Engineer: The target is Immunity protein 35 from Duganella sp. CF458: MLIDGHIEEFEAGWVYYYQSARFLETGDFRDCLVGNAPLFVPRNGAPATFISYHRPAVESMEAFSFCGDANEKANPEVEISGGQPDSLKIPAIQCIRTYSGIGLAAAKEAIDKCLSGEVVRVPTQSVEIARELVSALRQLSFVTMVTYG

The starting antibody Fv, numbered sequentially along each chain, is: VH: DVQLQESGPSLVKPSQTLSLTCSVTGDSIRGRFLSWIRKFPGNRLEYMGYVINPRIKYYNPSLKSRISITRDTSKNQYYLDLNSVTTEDTATYYCANRIFKYWGQGTLVTVSA VL: DIVLTQSPATLSVTPGNSVSLSCRASQSVSTSLHWYQQKSHESPRLLIKAASILASGIPSRFSGSGSGTDFTLSINSVETEDFGMYFCQQYDGDPWTFGGGTKLEIK

Here is the predicted structure of the unmutated complex.
């Protein structure tokens, strides 16, 4: 394996972007590997694995941190496991619509279920969006976390 | 310890824009949920709107076409703009945060020719 | 809009006596109701949150009860510093609304 001058370091480990040795020597595109998956080397000693180049490596690292599988393809969810008597329902519905993108009726139902004592989950498109939604809901007095379902 | 202070003009002419600032001290990042409330002569209170972050804002439908709430996190300030004011907008204006526990002292704005 | 009707508009009381202030909502707001005190030339002060939870720093002579449409703020043994305006506020429905207030004054 050759390192094509690009290594990203994460708390979970290292991601290597590689190219053939011949391409590094010649610069000829005919020697260039195309569609090659980056190599993830976990810091914790788990086996190295190839990861998808179709999403930012930070997303694969966050999947690894949450579930142990850097190739987990399910988008994260936000779990809402409780509210408080002073929880703010209307802003919470707005947050869910904005970050999760589900419709008004579904967002309202999710909050109503949560306030009635149920644990609910709403989908998100990325860990970054899920973290923003969790941060906003916590400011509104909800108990919530990012999850992979 | 969080403190809020409203500032801006005390007199605005009809049809102009009322612009107010809420300055937050003591805990800048924790003041993200901010509300504007006004109290009319005769002790009637009206909830005007809130901001949590640039993507999450709310305006009372009665004010929706006239109101804008914004912030500048580098200055730790929030702003209220109310367009096309009339004498009916004469009120004491308050900012408040953290589920209405901390309120500014209020600023009286009179709309008069 | 959810209308909150506070009664009485004015309540005269001798210090040491107990009082109850009423807030009635035009539709259910569950327990999503706050109570505030506002004295002359001061900002509103949160007294009771979520119908019945005493806010931090508020004397225990204040208490709140009710759910749905009928809410009560109680002041046991009124003190001279308690005179002023009292407002209820709902945060269940859009827009959030306030009651018209009850003035508590010395008899």
């Amino acid at each position: 394996m050759l390192i094509d001058g690009h290594i990203e370091e994460f708390e979970a480990g290292w991601v290597y972007y590689y190219q053939s040795a011949r391409f590094l020597e010649t610069g000829d595109f005919r020697d260039c590997l195309v569609g090659n998956a980056p190599l993830f080397v976990p810091r914790n000693g788990a086996p190295a694995t190839f990861i998808s180049y179709h999403r930012p490596a930070v997303e694969s690292m966050e999947a690894f941190s949450f579930c142990g599988d850097a190739n987990e393809k399910a988008n994260p969810e936000v779990e809402i496991s409780g509210g408080q008597p002073d929880s703010l329902k209307i802003p919470a519905i707005q947050c869910i619509r904005t970050y999760s993108g589900i419709g008004l009726a579904a967002a309202k139902e999710a909050i109503d279920k949560c306030l009635s004592g149920e644990v609910v989950r709403v989908p998100t498109q990325s860990v970054e969006i899920a973290r923003e939604l969790v941060s906003a809901l916590r400011q509104l007095s909800f108990v919530t976390m990012v999850t992979y379902g | 310890d969080v403190q809020l202070q409203e500032s801006g003009p005390s007199l605005v002419k009809p049809s102009q824009t009322l612009s107010l600032t809420c300055s937050v001290t003591g805990d800048s990042i924790r003041g993200r949920f901010l509300s504007w409330i006004r109290k009319f002569p005769g002790n009637r209170l009206e909830y005007m709107g809130y901001v949590i972050n640039p993507r999450i804002k709310y305006y009372n439908p009665s004010l929706k076409s006239r109101i804008s709430i914004t912030r500048d996190t580098s200055k730790n300030q929030y702003y209220l703009d109310l367009n096309s004011v009339t004498t009916e907008d004469t009120a004491t204006y308050y900012c408040a945060n953290r589920i209405f526990k901390y309120w500014g002292q209020g600023t009286l704005v009179t709309v008069s020719a | 809009d959810i209308v909150l009707t506070q009664s009485p508009a004015t309540l005269s009381v001798t210090p040491g006596n107990s009082v109850s202030l009423s807030c009635r909502a035009s539709q259910s707001v569950s327990t999503s109701l706050h109570w505030y005190q506002q004295k002359s030339h001061e900002s509103p002060r949160l007294l009771i949150k979520a119908a019945s939870i005493l806010a931090s720093g508020i004397p225990s002579r204040f208490s709140g009860s009710g759910s749905g449409t009928d809410f009560t703020l109680s002041i046991n043994s009124v003190e001279t510093e308690d005179f002023g305006m009292y407002f209820c506020q709902q945060y269940d429905g859009d827009p959030w609304t306030f009651g018209g207030g009850t003035k508590l004054e010395i008899k």

Analyst: All structures and binding effects here are computed estimates that would need experimental confirmation.

Engineer: The first trial is H:R32A+L:G93D, with H: and L: marking the antibody chains and target residues left unprefixed. H:R32 rests against Q139, and L:G93 grazes I90. How does the interaction change?

Analyst: It is predicted to stay about the same, so the start remains the incumbent. H:A32 only brushes Q139, and L:D93 stays marginal to I90. Both positions seem peripheral.

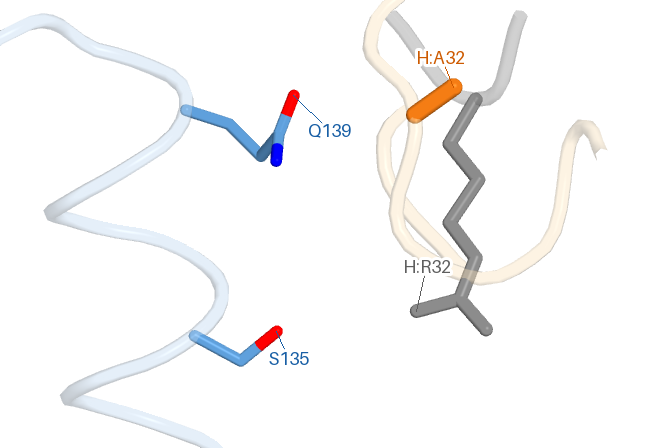
H:R32A near S135 and Q139, with the old side chain gray, the new one orange and target residues blue. Dashes in these pictures mark polar contacts in a single prediction; the description keeps to bonds found in a majority of the models.

Engineer: In L:A50P+L:Y91F, the alanine touches P85, while the tyrosine hydrogen-bonds to the P85 backbone and contacts D86 and L88. Would this beat the incumbent?

Analyst: Probably not; they're predicted to be even. L:F91 lacks the hydroxyl and keeps only L88, and the L:K49 salt bridge to D86 goes. L:P50 reaches both P85 and D86, which may compensate.

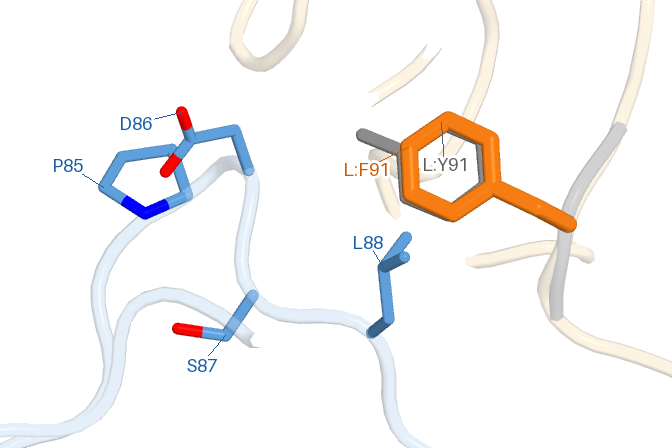
L:Y91F beside target residues P85, D86 and L88.

Engineer: What's your verdict on H:K57T+H:I99K? H:K57 makes a backbone hydrogen bond to Q94, and H:I99, in CDR-H3, leans on L88.

Analyst: Favourable; predicted binding goes up, and this becomes the incumbent. H:T57 keeps the backbone bond, while H:K99 forms a salt bridge with D86 and a hydrogen bond to S141. A long, positive side chain reaching that acidic loop residue is the likelier cause, though neither change is tested alone.

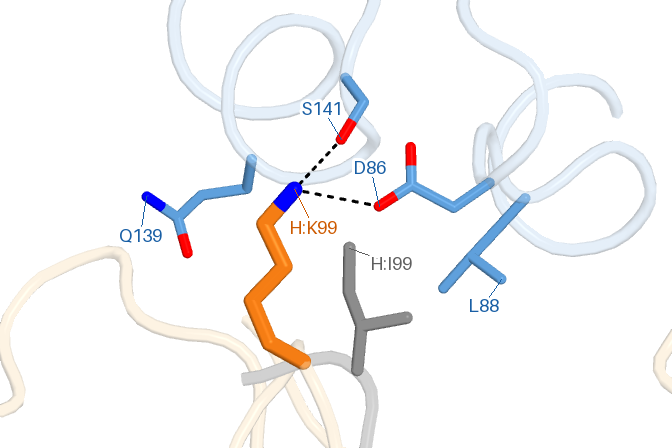
H:I99K with target residues D86, L88, Q139 and S141.

Engineer: In this incumbent, H:R32 only skims Q139, and L:G93 skims I90. How does H:R32L+L:G93V compare?

Analyst: It should bind comparably, so the incumbent stays. H:L32 makes a backbone hydrogen bond to Q139 and L:V93 remains marginal. Some packing appears elsewhere, but H:K99 loses its bond to S141. Again, these side chains seem to matter little.

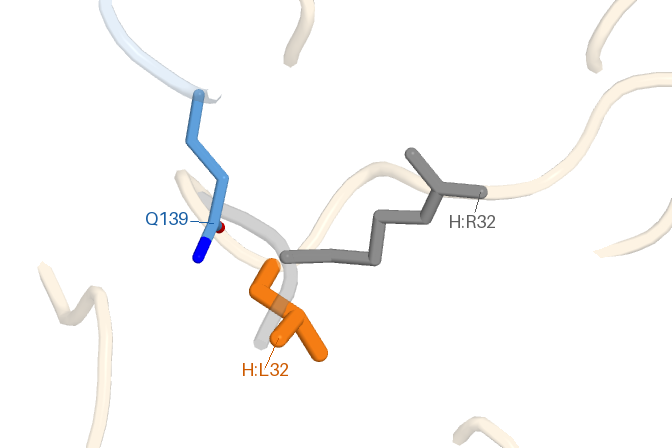
H:R32L next to target residue Q139.

Engineer: Next is H:I56M+H:R98S. H:I56, in CDR-H2, sits against helix residues Q94, C95, T98 and Y99. H:R98 now contacts L88 and L140, and hydrogen-bonds to S141 and the backbones of D86, Q139 and L140. What happens to the interaction?

Analyst: It is greatly diminished in the prediction. H:M56 keeps the same neighbours, but H:S98 holds no lasting contact. Serine is probably too short to reach, though the more flexible methionine may also cost something.

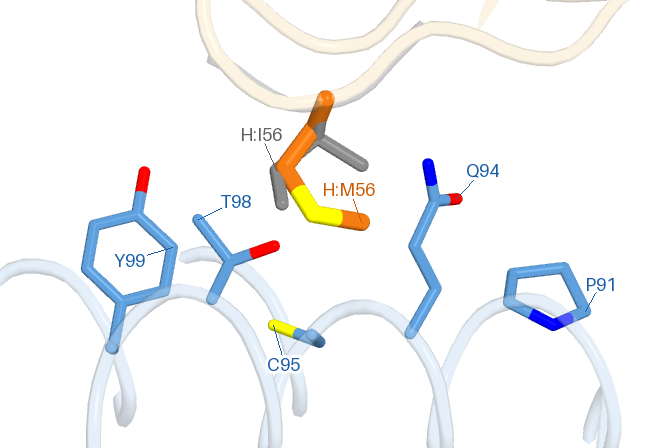
H:I56M among target residues Q94, C95, T98 and Y99.

Engineer: H:I56T+L:Y91A alters that same helix contact and the tyrosine lying against P85, D86 and L88. Would it outdo the incumbent?

Analyst: No, it's expected to fall far short. No reliable bound arrangement emerges, so there are no new contacts to read. Plausibly, a polar threonine and a tiny alanine remove too much nonpolar surface at once.

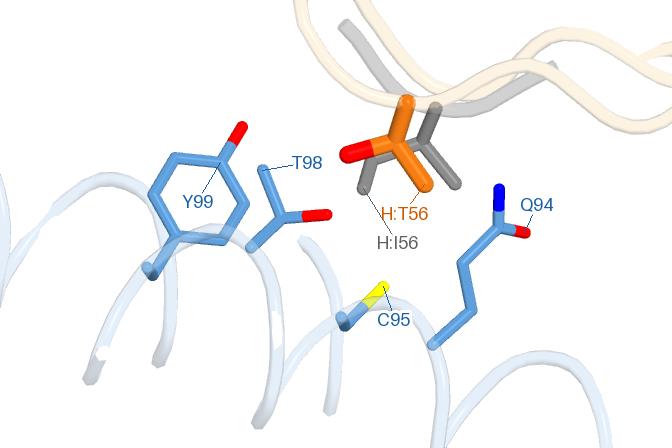
H:I56T at target residues Q94, C95, T98 and Y99.

Engineer: And your verdict on H:R98H+L:K49H? The arginine has its network around L88 and L140, while the framework lysine now just grazes D86.

Analyst: Unfavourable; computed binding goes down. L:H49 is equally marginal, and H:H98 merely brushes L88 and Q139. The likely cost is that histidine reproduces neither arginine's hydrogen bonds nor its packing.

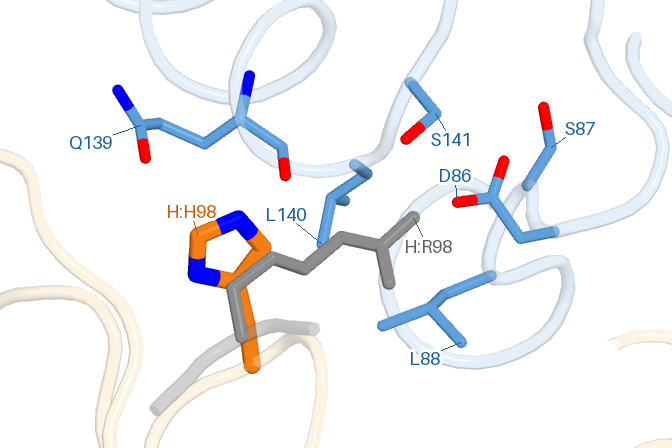
H:R98H with target residues D86, L88, Q139, L140 and S141.

Engineer: H:I56V+H:T57N changes the isoleucine on the helix and the threonine whose backbone bonds to Q94. How does that compare?

Analyst: It's predicted to bind worse than the incumbent. H:N57 preserves the backbone bond, and H:G31 gains one to Q139, but H:V56 no longer reaches Y99. Being a carbon shorter may leave that patch underfilled.

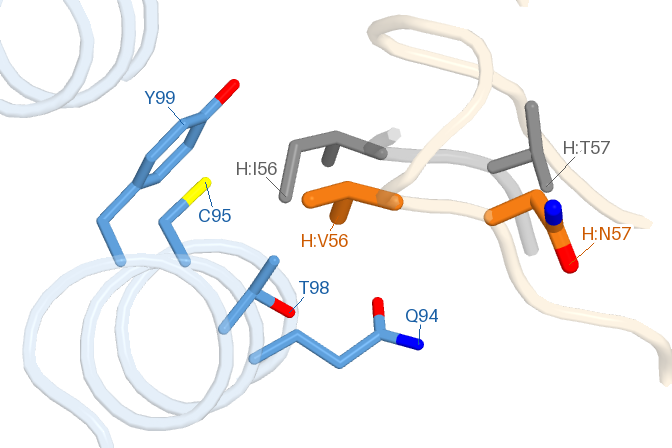
H:I56V+H:T57N beside target residues Q94, C95, T98 and Y99.

Engineer: Then there's H:F33Y+H:I56L. H:F33, in CDR-H1, contacts L88, P91 and L140, with a backbone bond to Q139, and H:I56 covers its helix patch. What's the effect?

Analyst: The modelled interaction is much diminished. H:Y33 loses P91 and the Q139 bond, while H:L56 keeps all its neighbours. The added hydroxyl may suit these nonpolar surroundings poorly, or leucine's different branching may fit badly; the pair doesn't separate them.

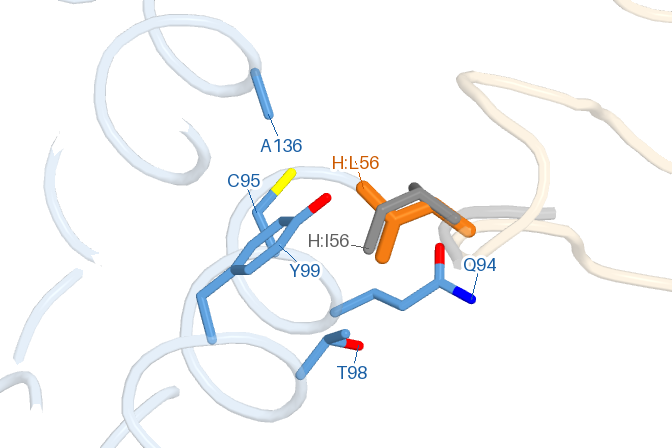
H:I56L with target residues Q94, C95, T98 and Y99.

Engineer: H:I52 touches L140, and H:R55 lies along T98 and Y99, hydrogen-bonding to the T98 backbone. Would H:I52R+H:R55E beat the incumbent?

Analyst: Very unlikely; predicted binding is far poorer, and the complex can't be placed with confidence. Putting a charge against L140 could be costly, as could reversing the one beside T98.

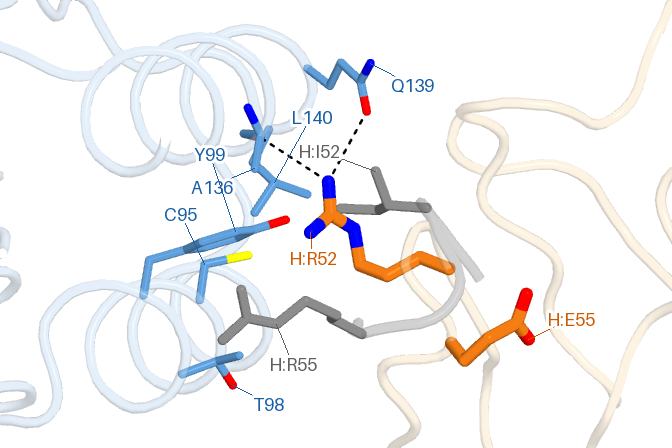
H:I52R+H:R55E near target residues T98, Y99, A136 and L140.

Engineer: L:A50 meets P85, and L:W96, in CDR-L3, covers L88 and P91. What verdict does L:A50Y+L:W96R get?

Analyst: Strongly unfavourable in the prediction, with no dependable binding geometry. Arginine is probably a poor substitute for a broad ring on leucine and proline, and tyrosine may crowd the P85 loop.

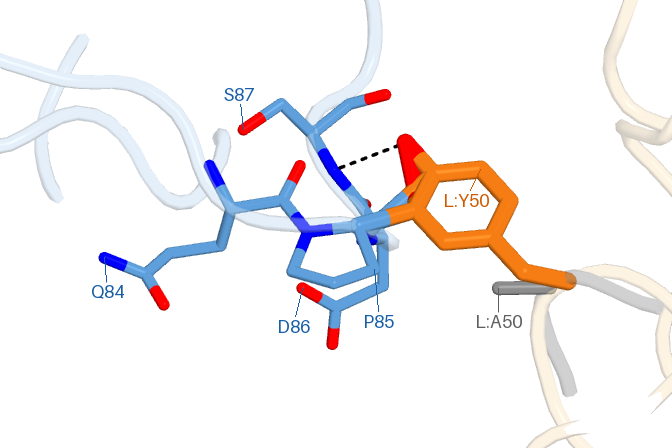
L:A50Y beside target residues Q84, P85, D86 and S87.

Engineer: H:R55V+L:W96V replaces the arginine on T98 and Y99 and the tryptophan on L88 and P91. How does it compare?

Analyst: It's expected to bind far worse, and its placement is uncertain. Valine is nonpolar but may be too small to replace tryptophan. Losing L:W96 is common to this trial and the previous one, which points to it without isolating it.

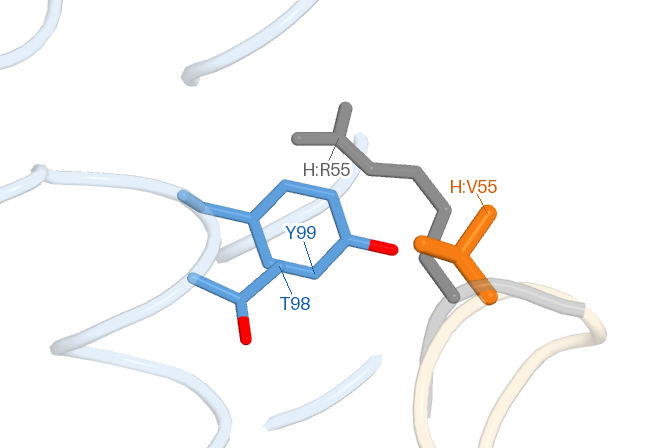
H:R55V next to target residues T98 and Y99.

Engineer: In H:I52F+H:R98I, the isoleucine touches L140, and the arginine contacts L88 and L140 amid its hydrogen bonds. How is the interaction altered?

Analyst: It is predicted to be enhanced, making this the incumbent. H:I98 gives up the hydrogen bonds but stays against both leucines, and H:F52 settles on A136. H:F33 trades L88 and P91 for A136 and Q139, and H:R32 hydrogen-bonds to Q139. Serine and histidine both lost the leucine packing, so position 98 may need that more than polar bonds. Either change could contribute to the gain.

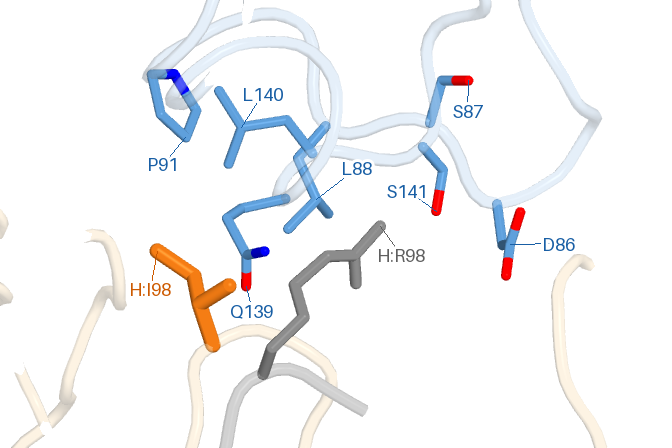
H:R98I with target residues D86, L88, L140 and S141.

Engineer: H:Y50 touches P91 and hydrogen-bonds to Q94, and H:R55 still lies on T98 and Y99. Would H:Y50L+H:R55S beat the new incumbent?

Analyst: Probably not; they come out even in the prediction. H:L50 keeps P91 without the Q94 bond, and H:S55 makes a backbone bond to T98. The H:R32 and H:T57 hydrogen bonds go, but H:F33 reaches C95 and H:F52 reaches Y99, perhaps offsetting the losses.

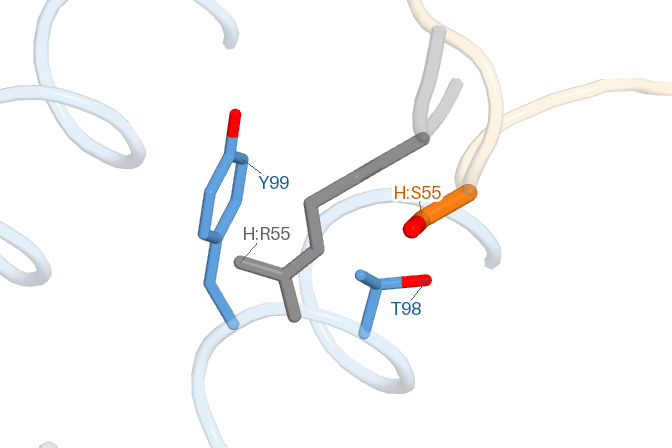
H:R55S beside target residues T98 and Y99.

Engineer: What about H:R55N+L:Y91L? That replaces the same arginine, and the tyrosine that bonds to the P85 backbone and contacts D86 and L88.

Analyst: Neutral; predicted binding is flat, and the incumbent stands. H:N55 only grazes T98, and L:L91 retains just L88. Arginine thus seems dispensable at 55, while leucine, like phenylalanine earlier, may provide enough bulk at 91.

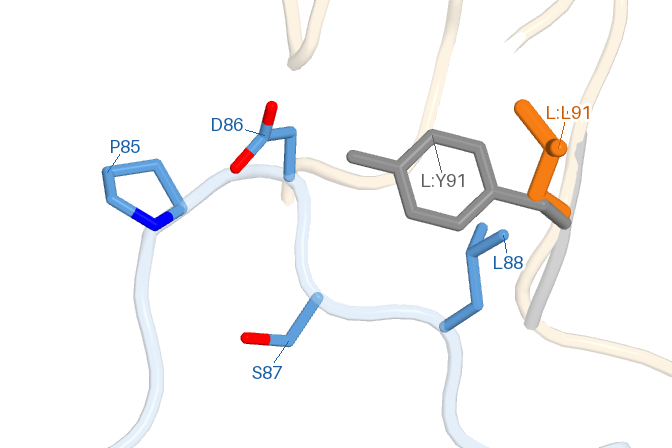
L:Y91L with target residues P85, D86 and L88.

Engineer: H:F33 now rests on A136, Q139 and L140, and L:H34 skims D86. How does H:F33S+L:H34A compare?

Analyst: It's modelled to bind worse. H:S33 hydrogen-bonds to Q139 but gives up the ring's packing. L:A34 has no stable contact, and L:Y91 loses its bond to P85. The new polar bonds apparently don't repay these losses.

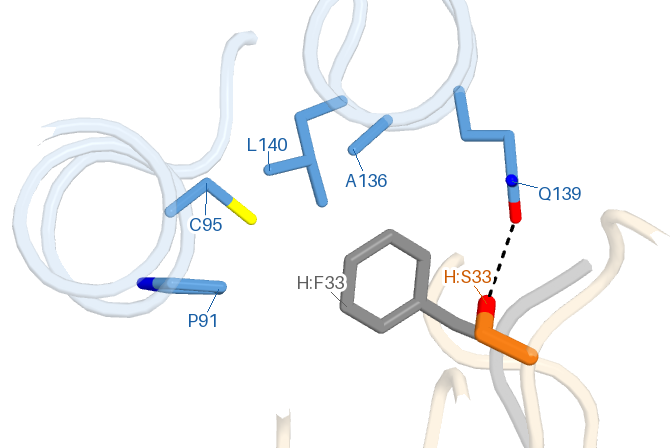
H:F33S near target residues A136, Q139 and L140.

Engineer: Which design comes out best overall?

Analyst: The one carrying H:I52F+H:K57T+H:R98I+H:I99K, with the light chain unchanged. It is predicted to bind far better than the start, with a confidently modelled interface.

Its sequence is: VH: DVQLQESGPSLVKPSQTLSLTCSVTGDSIRGRFLSWIRKFPGNRLEYMGYVFNPRITYYNPSLKSRISITRDTSKNQYYLDLNSVTTEDTATYYCANIKFKYWGQGTLVTVSA VL: DIVLTQSPATLSVTPGNSVSLSCRASQSVSTSLHWYQQKSHESPRLLIKAASILASGIPSRFSGSGSGTDFTLSINSVETEDFGMYFCQQYDGDPWTFGGGTKLEIK

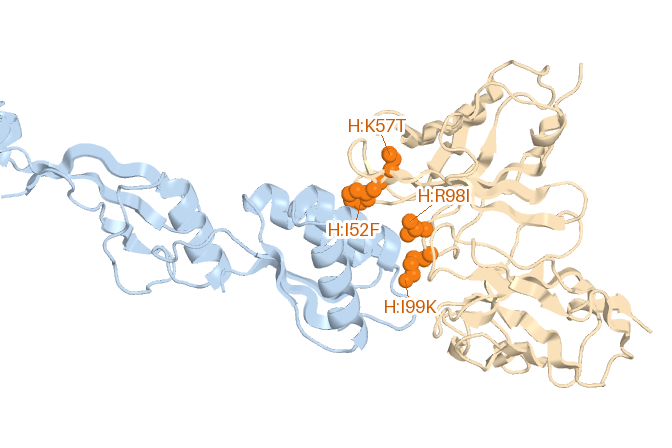
The whole final complex, with the target pale blue, the binder pale orange and side chains that differ from the start as orange spheres.

Engineer: So what does this target want from a binder?

Analyst: The predictions favor well-fitted nonpolar side chains with a positive charge alongside, though paired changes make each assignment an inference. H:I98 covers L88 and L140, L:W96 covers L88 and P91, and the rings of H:F33 and H:F52 meet the helix around A136. H:K99 supplies the charge for D86. On the helix from Q94 to Y99, isoleucine is preferred at H:56, since every variant replacing it fares worse.

L:91 appears to need bulk against L88 more than a hydroxyl. There is more freedom at H:32 and L:93, and H:55 accepts small polar residues. The predictions argue against shrinking or charging L:W96, putting serine or histidine at H:98, making H:33 more polar, and combining arginine at H:52 with glutamate at H:55.